Interviewer: The target is the bacterial UPF0235 protein NIDE3568, or possibly one domain of it, and the binder is a nanobody.

Target sequence: MREPQATEREQAVRATSEGVTISVHVQPKASRSECAGLHGHAVKIRIAAPPADGAANAELCRFLARCCEVPLSAVHILSGAGSRQKRVLVKGRTAEQVRAQLHLE

Starting nanobody: EVQLVESGGGVVQPGGSLRLSCAASGFTVSRNSMYWYRQAAGIERELIASIYTDGDINYVDSVKGRFTISRDNSENTMYLQMNSLRAEDTGLYYCATTEIRGPDITDVWGQGTLVTVSS

Predicted starting complex, target first:
Amino acid sequence: MREPQATEREQAVRATSEGVTISVHVQPKASRSECAGLHGHAVKIRIAAPPADGAANAELCRFLARCCEVPLSAVHILSGAGSRQKRVLVKGRTAEQVRAQLHLE
Amino acid sequence: EVQLVESGGGVVQPGGSLRLSCAASGFTVSRNSMYWYRQAAGIERELIASIYTDGDINYVDSVKGRFTISRDNSENTMYLQMNSLRAEDTGLYYCATTEIRGPDITDVWGQGTLVTVSS
């Protein structure tokens, strides 16, 4: 029987045929961008940007590109562009690598 | 200045092979993650192969087993060996890297080299 946190980690970061999807809960207006670990079935990410249209999303994509060591063009917001709850696609890495790079292992 | 120059594209029959080169300047290929993208007419660029600083390599399923990414540190050059080419591999092939300056991250691209797979 899997641990509840292990199930949450697997649901928050999932392999798909298009790449790796990350369920993200964004906290904008932070002093610095950082991963704050799991929050339910999502990865909580603090973002050093205002919540205004586009700014938080742009910083989220830069943050994830830096963390996962992928090009910025390999990071796409799939859904939730106007919401704190987002799904983000990262190409070029495995789900295991993404979990490790976000320190969810 | 970081620059990338692709070469090696051309016309080839289905089942054929090509080797693409990506000559790098302004940075060291062994110290940077590098990528191959392709772009078919009318669609967005697709990331197809990655080689990371620690030597890990990733391919998309459509090219896995047929394409091989590599780099030669003495020539500061990345390669893409493309075997068993198919018509759907036709497109403009770009190499890319990331440039990181403090908190800023920017993708850097070559000009692209055209691969045409046709009978």

Where on the target does it sit?

Designer: On a patch of helices and loops spanning target R62 to A74 and K91 to Q97. Numbering runs sequentially along each chain, with no antibody scheme. Every structure and outcome here is a computed prediction, not a laboratory measurement.

Interviewer: The first trial is S50->N, in the binder's CDR2 loop. How does it compare with the start?

Designer: It probably underperforms by a wide margin. Binder S50 only grazes target G92, and with asparagine no reliable binding arrangement emerges. There may be no room for a larger side chain, though so faint a contact explains little. Serine stays.

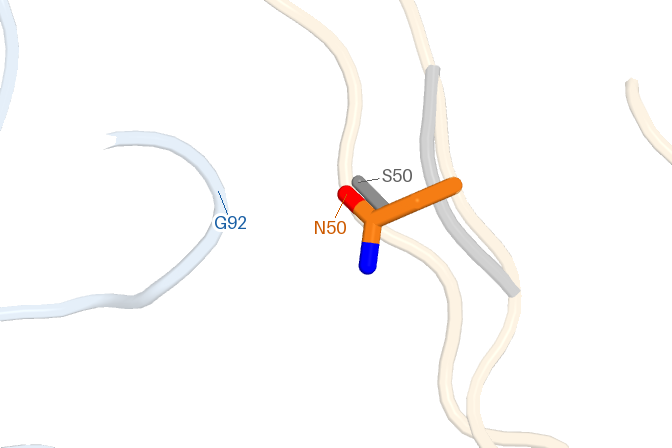
Binder S50->N, overlaid on the earlier pose near target G92, with the old side chain gray, the new one orange and the target blue. Only one of the repeated predictions is pictured each time, with dashes for its possible hydrogen bonds; only those that persist from model to model count as bonds in the text.

Interviewer: Does I105->T, in CDR3, reduce the binder's affinity?

Designer: Yes, predicted affinity falls sharply. Binder I105 rests against R62 and A65 on a target helix, while the threonine variant cannot be placed with confidence. Threonine is shorter and more polar, so it presumably covers those residues' nonpolar surfaces poorly. Isoleucine is kept.

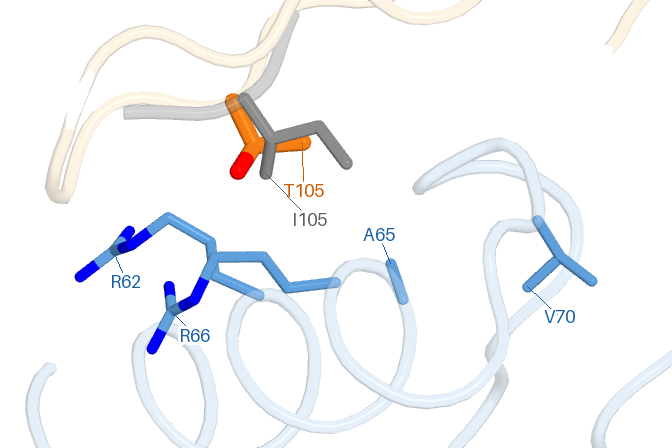
Binder I105->T beside target R62, A65, R66 and V70.

Interviewer: What is your verdict on T98->M, also in CDR3?

Designer: Favourable; predicted binding goes up. Binder T98 touches target P71, whereas methionine lies along E69, V70 and P71. Its long, flexible side chain seems to cover loop surface that threonine cannot reach. This becomes the best design so far.

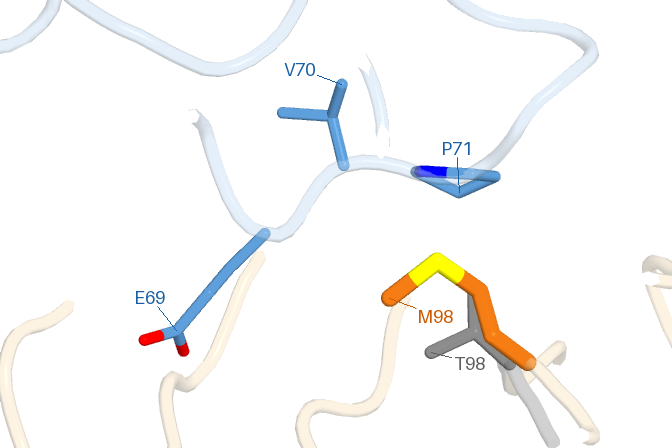
Binder T98->M with target E69, V70 and P71.

Interviewer: How does P103->A, in the same binder loop, affect the bound state?

Designer: The modelled bound state is essentially unaltered. Either residue hydrogen-bonds to target R66 through its backbone, which suggests the proline ring is dispensable for that contact. With no clear gain, proline stays.

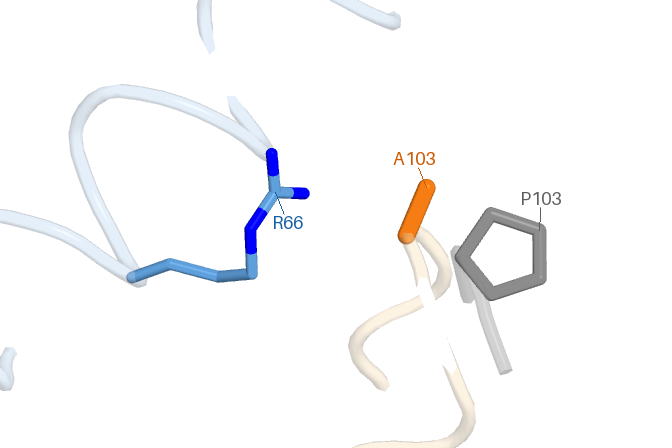
Binder P103->A next to target R66.

Interviewer: How does Y52->F, in CDR2, compare with the best design so far?

Designer: It probably outperforms it. Removing the hydroxyl costs a hydrogen bond to the backbone of target G92, but the ring still lies against target E69 and R93. Elsewhere, binder I105 trades contact with target R66 for L72. A hydroxyl must shed water to enter an interface, and perhaps this one's bond does not repay that cost. F52 is carried forward with M98.

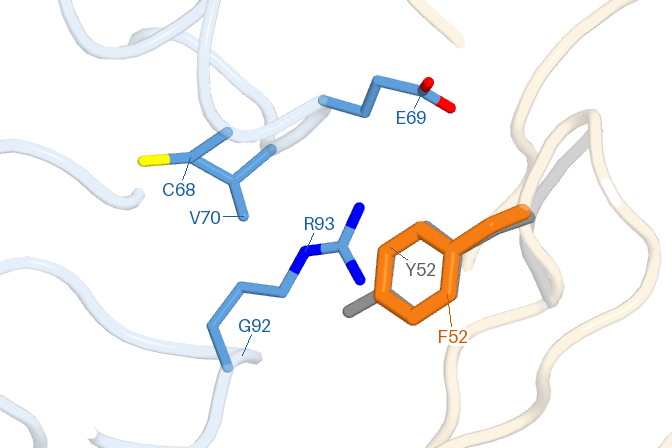
Binder Y52->F among target C68, E69, V70, G92 and R93.

Interviewer: Does F52->W weaken binding?

Designer: Yes, it is predicted to weaken it greatly. Phenylalanine fits against target E69 and R93, but tryptophan leaves the complex without a dependable model. Its larger, fused rings may be too bulky for the space. F52 remains.

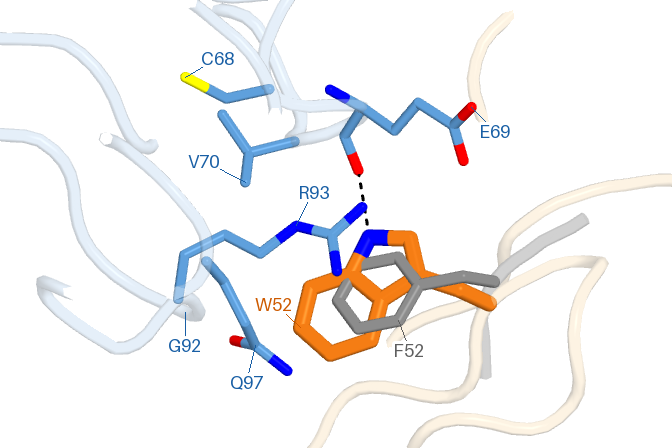
Binder F52->W with target C68, E69, V70, G92, R93 and Q97.

Interviewer: How would you judge S33->H, in CDR1?

Designer: Unfavourable; computed binding goes down. Histidine keeps serine's hydrogen bond to target E69 and also presses against that residue, but its neighbours suffer. Binder Y35 loses contact with target V70, binder F52 comes off target E69, and binder T53 loses its backbone bond to that glutamate. The ring probably pushes the surrounding fit out of place, so serine stays.

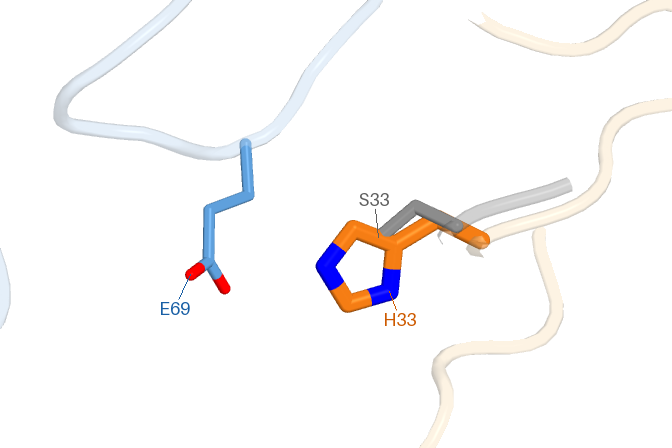
Binder S33->H beside target E69.

Interviewer: What does S33->T do to the bound state?

Designer: It is strongly destabilised in the prediction. Serine hydrogen-bonds to target E69, and although threonine also has a hydroxyl, the variant finds no convincing placement. The added methyl may crowd the site or turn the hydroxyl away. Why that costs more than histidine is unclear from the contacts. The binder keeps S33.

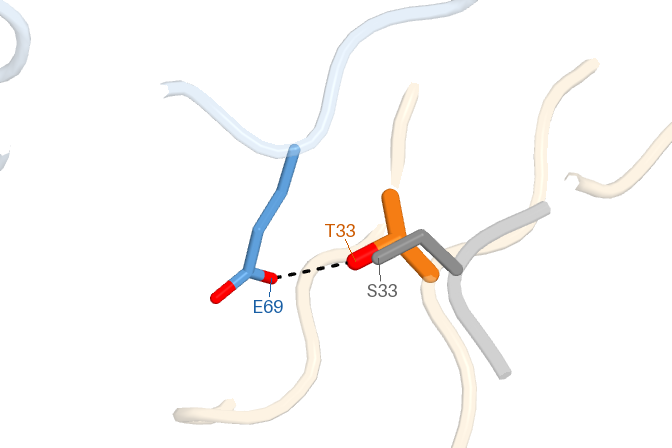
Binder S33->T beside target E69.

Interviewer: How does F52->L fare against the best design so far?

Designer: It probably does far worse. In place of phenylalanine's contacts with target E69 and R93, there is no trustworthy bound arrangement. Leucine is hydrophobic too, but branched, so the flat shape of the ring appears to matter. The edit is dropped.

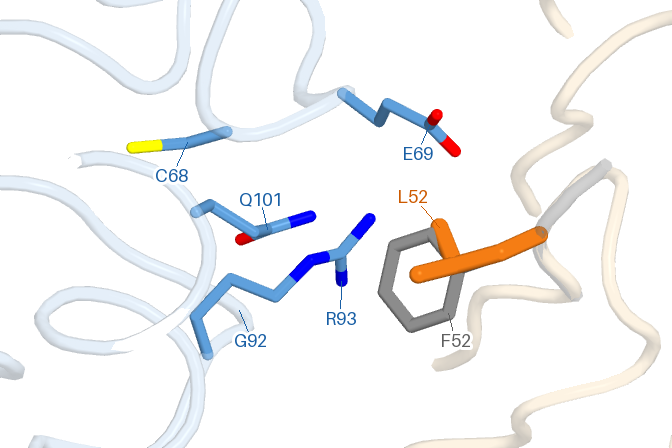
Binder F52->L with target C68, E69, G92, R93 and Q101.

Interviewer: Does T53->Y, in CDR2, lower affinity?

Designer: Yes, it lowers the expected affinity. Binder T53 touches target E69 and hydrogen-bonds to it through both backbone and side chain. Tyrosine keeps only the touch. The bonds from binder S33 to target E69 and from binder N58 to target Q97 also disappear. A large ring apparently cannot replace a short, well-placed hydroxyl, and threonine stays.

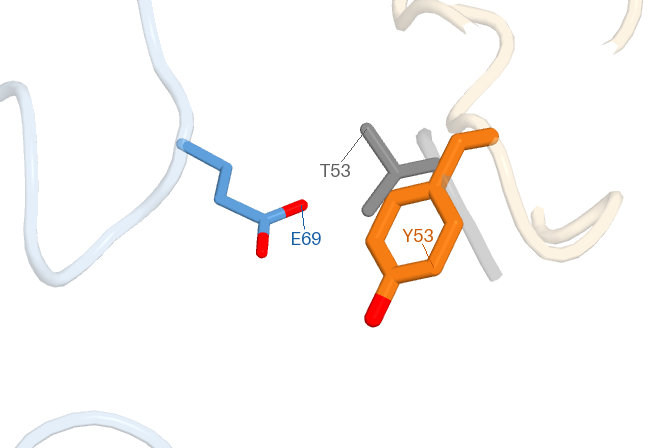
Binder T53->Y next to target E69.

Interviewer: What verdict would you give I105->E?

Designer: Very unfavourable; predicted binding drops steeply. Isoleucine contacts target R62, A65 and L72. Glutamate retains only R62 among those, while forming a salt bridge with target R66. Binder P103 loses its backbone bond to that arginine, and binder M98 gives up target E69 and V70 for A65. The charge pairing seems a poor exchange for nonpolar packing, so isoleucine remains.

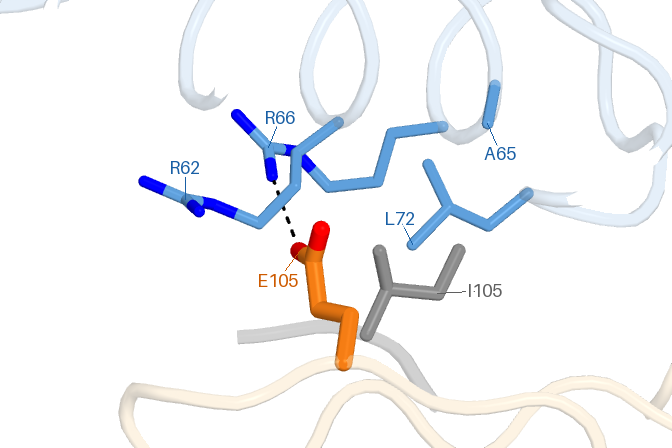
Binder I105->E among target R62, A65, R66 and L72.

Interviewer: How would you characterise the effect of F52->M on the complex?

Designer: The modelled complex is much less stable. Methionine still reaches target R93 but lacks the ring's contact with target E69, and binder T53 loses its backbone bond to that glutamate. As with leucine, being hydrophobic does not seem enough. Phenylalanine is retained.

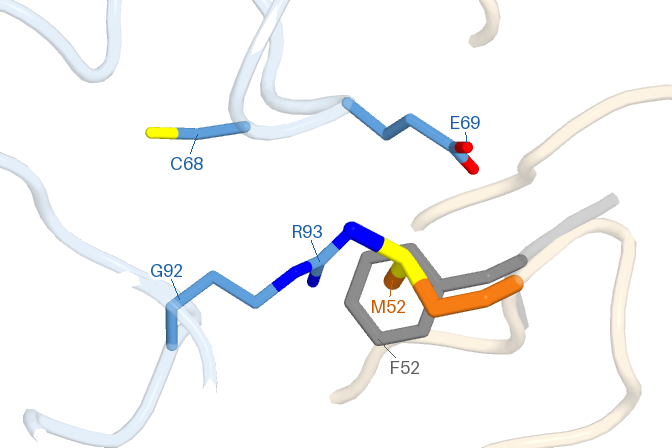
Binder F52->M with target C68, E69, G92 and R93.

Interviewer: How does T53->S measure up to the best design so far?

Designer: It probably matches it. Serine loses threonine's packing against target E69 but preserves the backbone and side-chain hydrogen bonds. Taken with the tyrosine trial, this suggests the bonds matter more than the packing. The binder keeps T53.

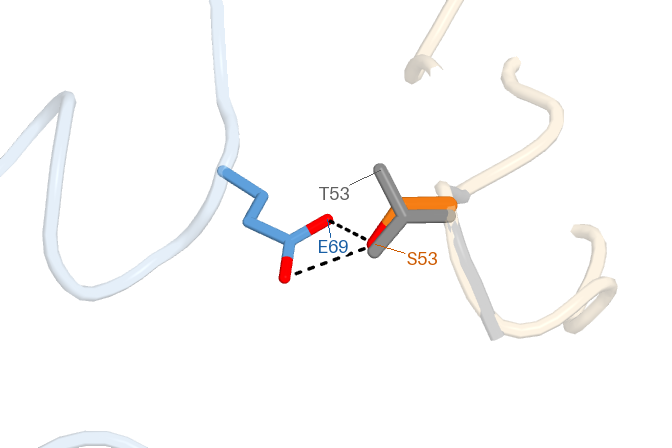
Binder T53->S next to target E69.

Interviewer: Does M98->Y reduce affinity?

Designer: No, predicted affinity stays about where it is. Tyrosine keeps methionine's contacts with target E69 and V70 but not P71. Binder L47 picks up target G92 and binder I100 picks up target R66, while binder T53 loses its backbone bond to target E69. The gains and losses plausibly cancel, and methionine stays.

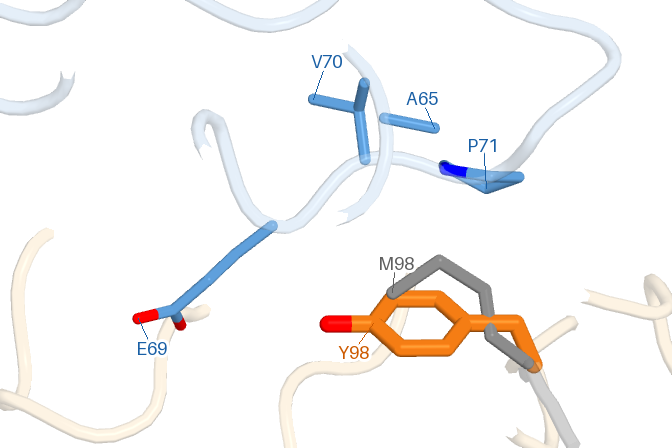
Binder M98->Y with target A65, E69, V70 and P71.

Interviewer: What is the verdict on D107->S, in CDR3?

Designer: Strongly unfavourable; computed binding falls a long way. Binder D107 nestles against target P71 and L72, hydrogen-bonding to the backbone of L72 and S73 and to the S73 side chain. The serine variant has no reliable pose. A carboxylate can accept bonds from neighbouring backbone amides, which a shorter, neutral serine is unlikely to reproduce. Aspartate stays.

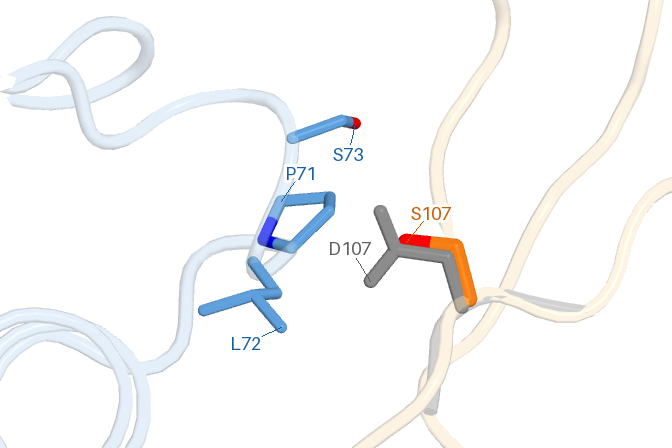
Binder D107->S, overlaid on the earlier pose, with target P71, L72 and S73.

Interviewer: What impact does D56->S, in CDR2, have on the bound state?

Designer: It is predicted to stabilise it. Binder D56 hydrogen-bonds to target Q97 in the starting design, but by this stage neither aspartate nor serine holds a lasting contact. Elsewhere, binder I105 loses touch with target L72. The contacts don't explain the gain, though removing an unpaired charge near the interface might help. The edit is carried forward.

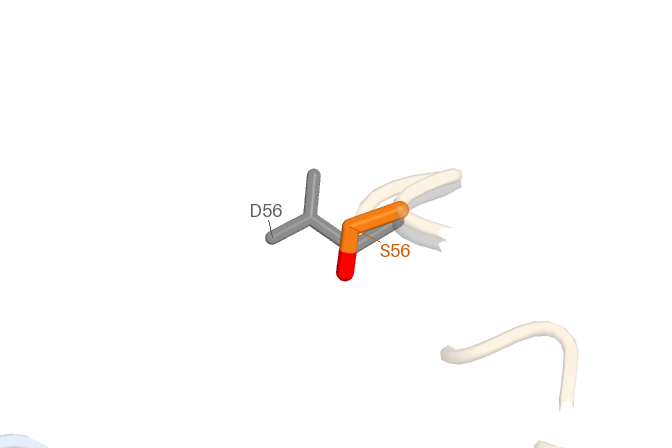
Binder D56->S, with no target residue near enough to draw.

Interviewer: Which design ranks best overall?

Designer: The one combining T98->M, Y52->F and D56->S. It is predicted to bind far better than the start, and its interface is modelled with confidence.

Final nanobody: EVQLVESGGGVVQPGGSLRLSCAASGFTVSRNSMYWYRQAAGIERELIASIFTDGSINYVDSVKGRFTISRDNSENTMYLQMNSLRAEDTGLYYCATMEIRGPDITDVWGQGTLVTVSS

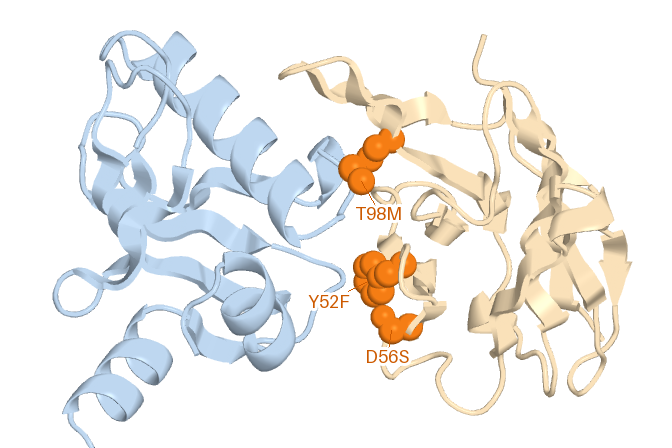
The whole final complex, with the target pale blue, the binder pale orange and the changed binder side chains F52, S56 and M98 as orange spheres.

Interviewer: So what does this target want from a binder?

Designer: Around target E69, the predictions favour small hydrogen-bonding side chains: serine at binder position 33, and threonine or serine at 53. Between target E69 and R93, they favour phenylalanine at binder position 52, ahead of tyrosine and far ahead of tryptophan, leucine or methionine. At binder position 56, serine is preferred to aspartate, for uncertain reasons.

In CDR3, they favour a large, mostly nonpolar residue at 98, methionine or tyrosine, to cover the loop around target V70. Isoleucine at 105 suits the helix surface at target R62, A65 and R66, and aspartate at 107 suits the backbone at target L72 and S73. Binder position 103 bonds through its backbone and accepts proline or alanine.

Other binder residues share the modelled interface but are untested: Y35 against target E69 to P71, N58 bonding to target G92 and Q97, framework Y37 at target P71 and S73, and framework L47 at target K91.

In the binder, the predictions argue against asparagine at 50, added bulk at 33, a large ring at 53, and shortening D107 to serine. They also disfavour polar replacements for I105, even one that offers a salt bridge.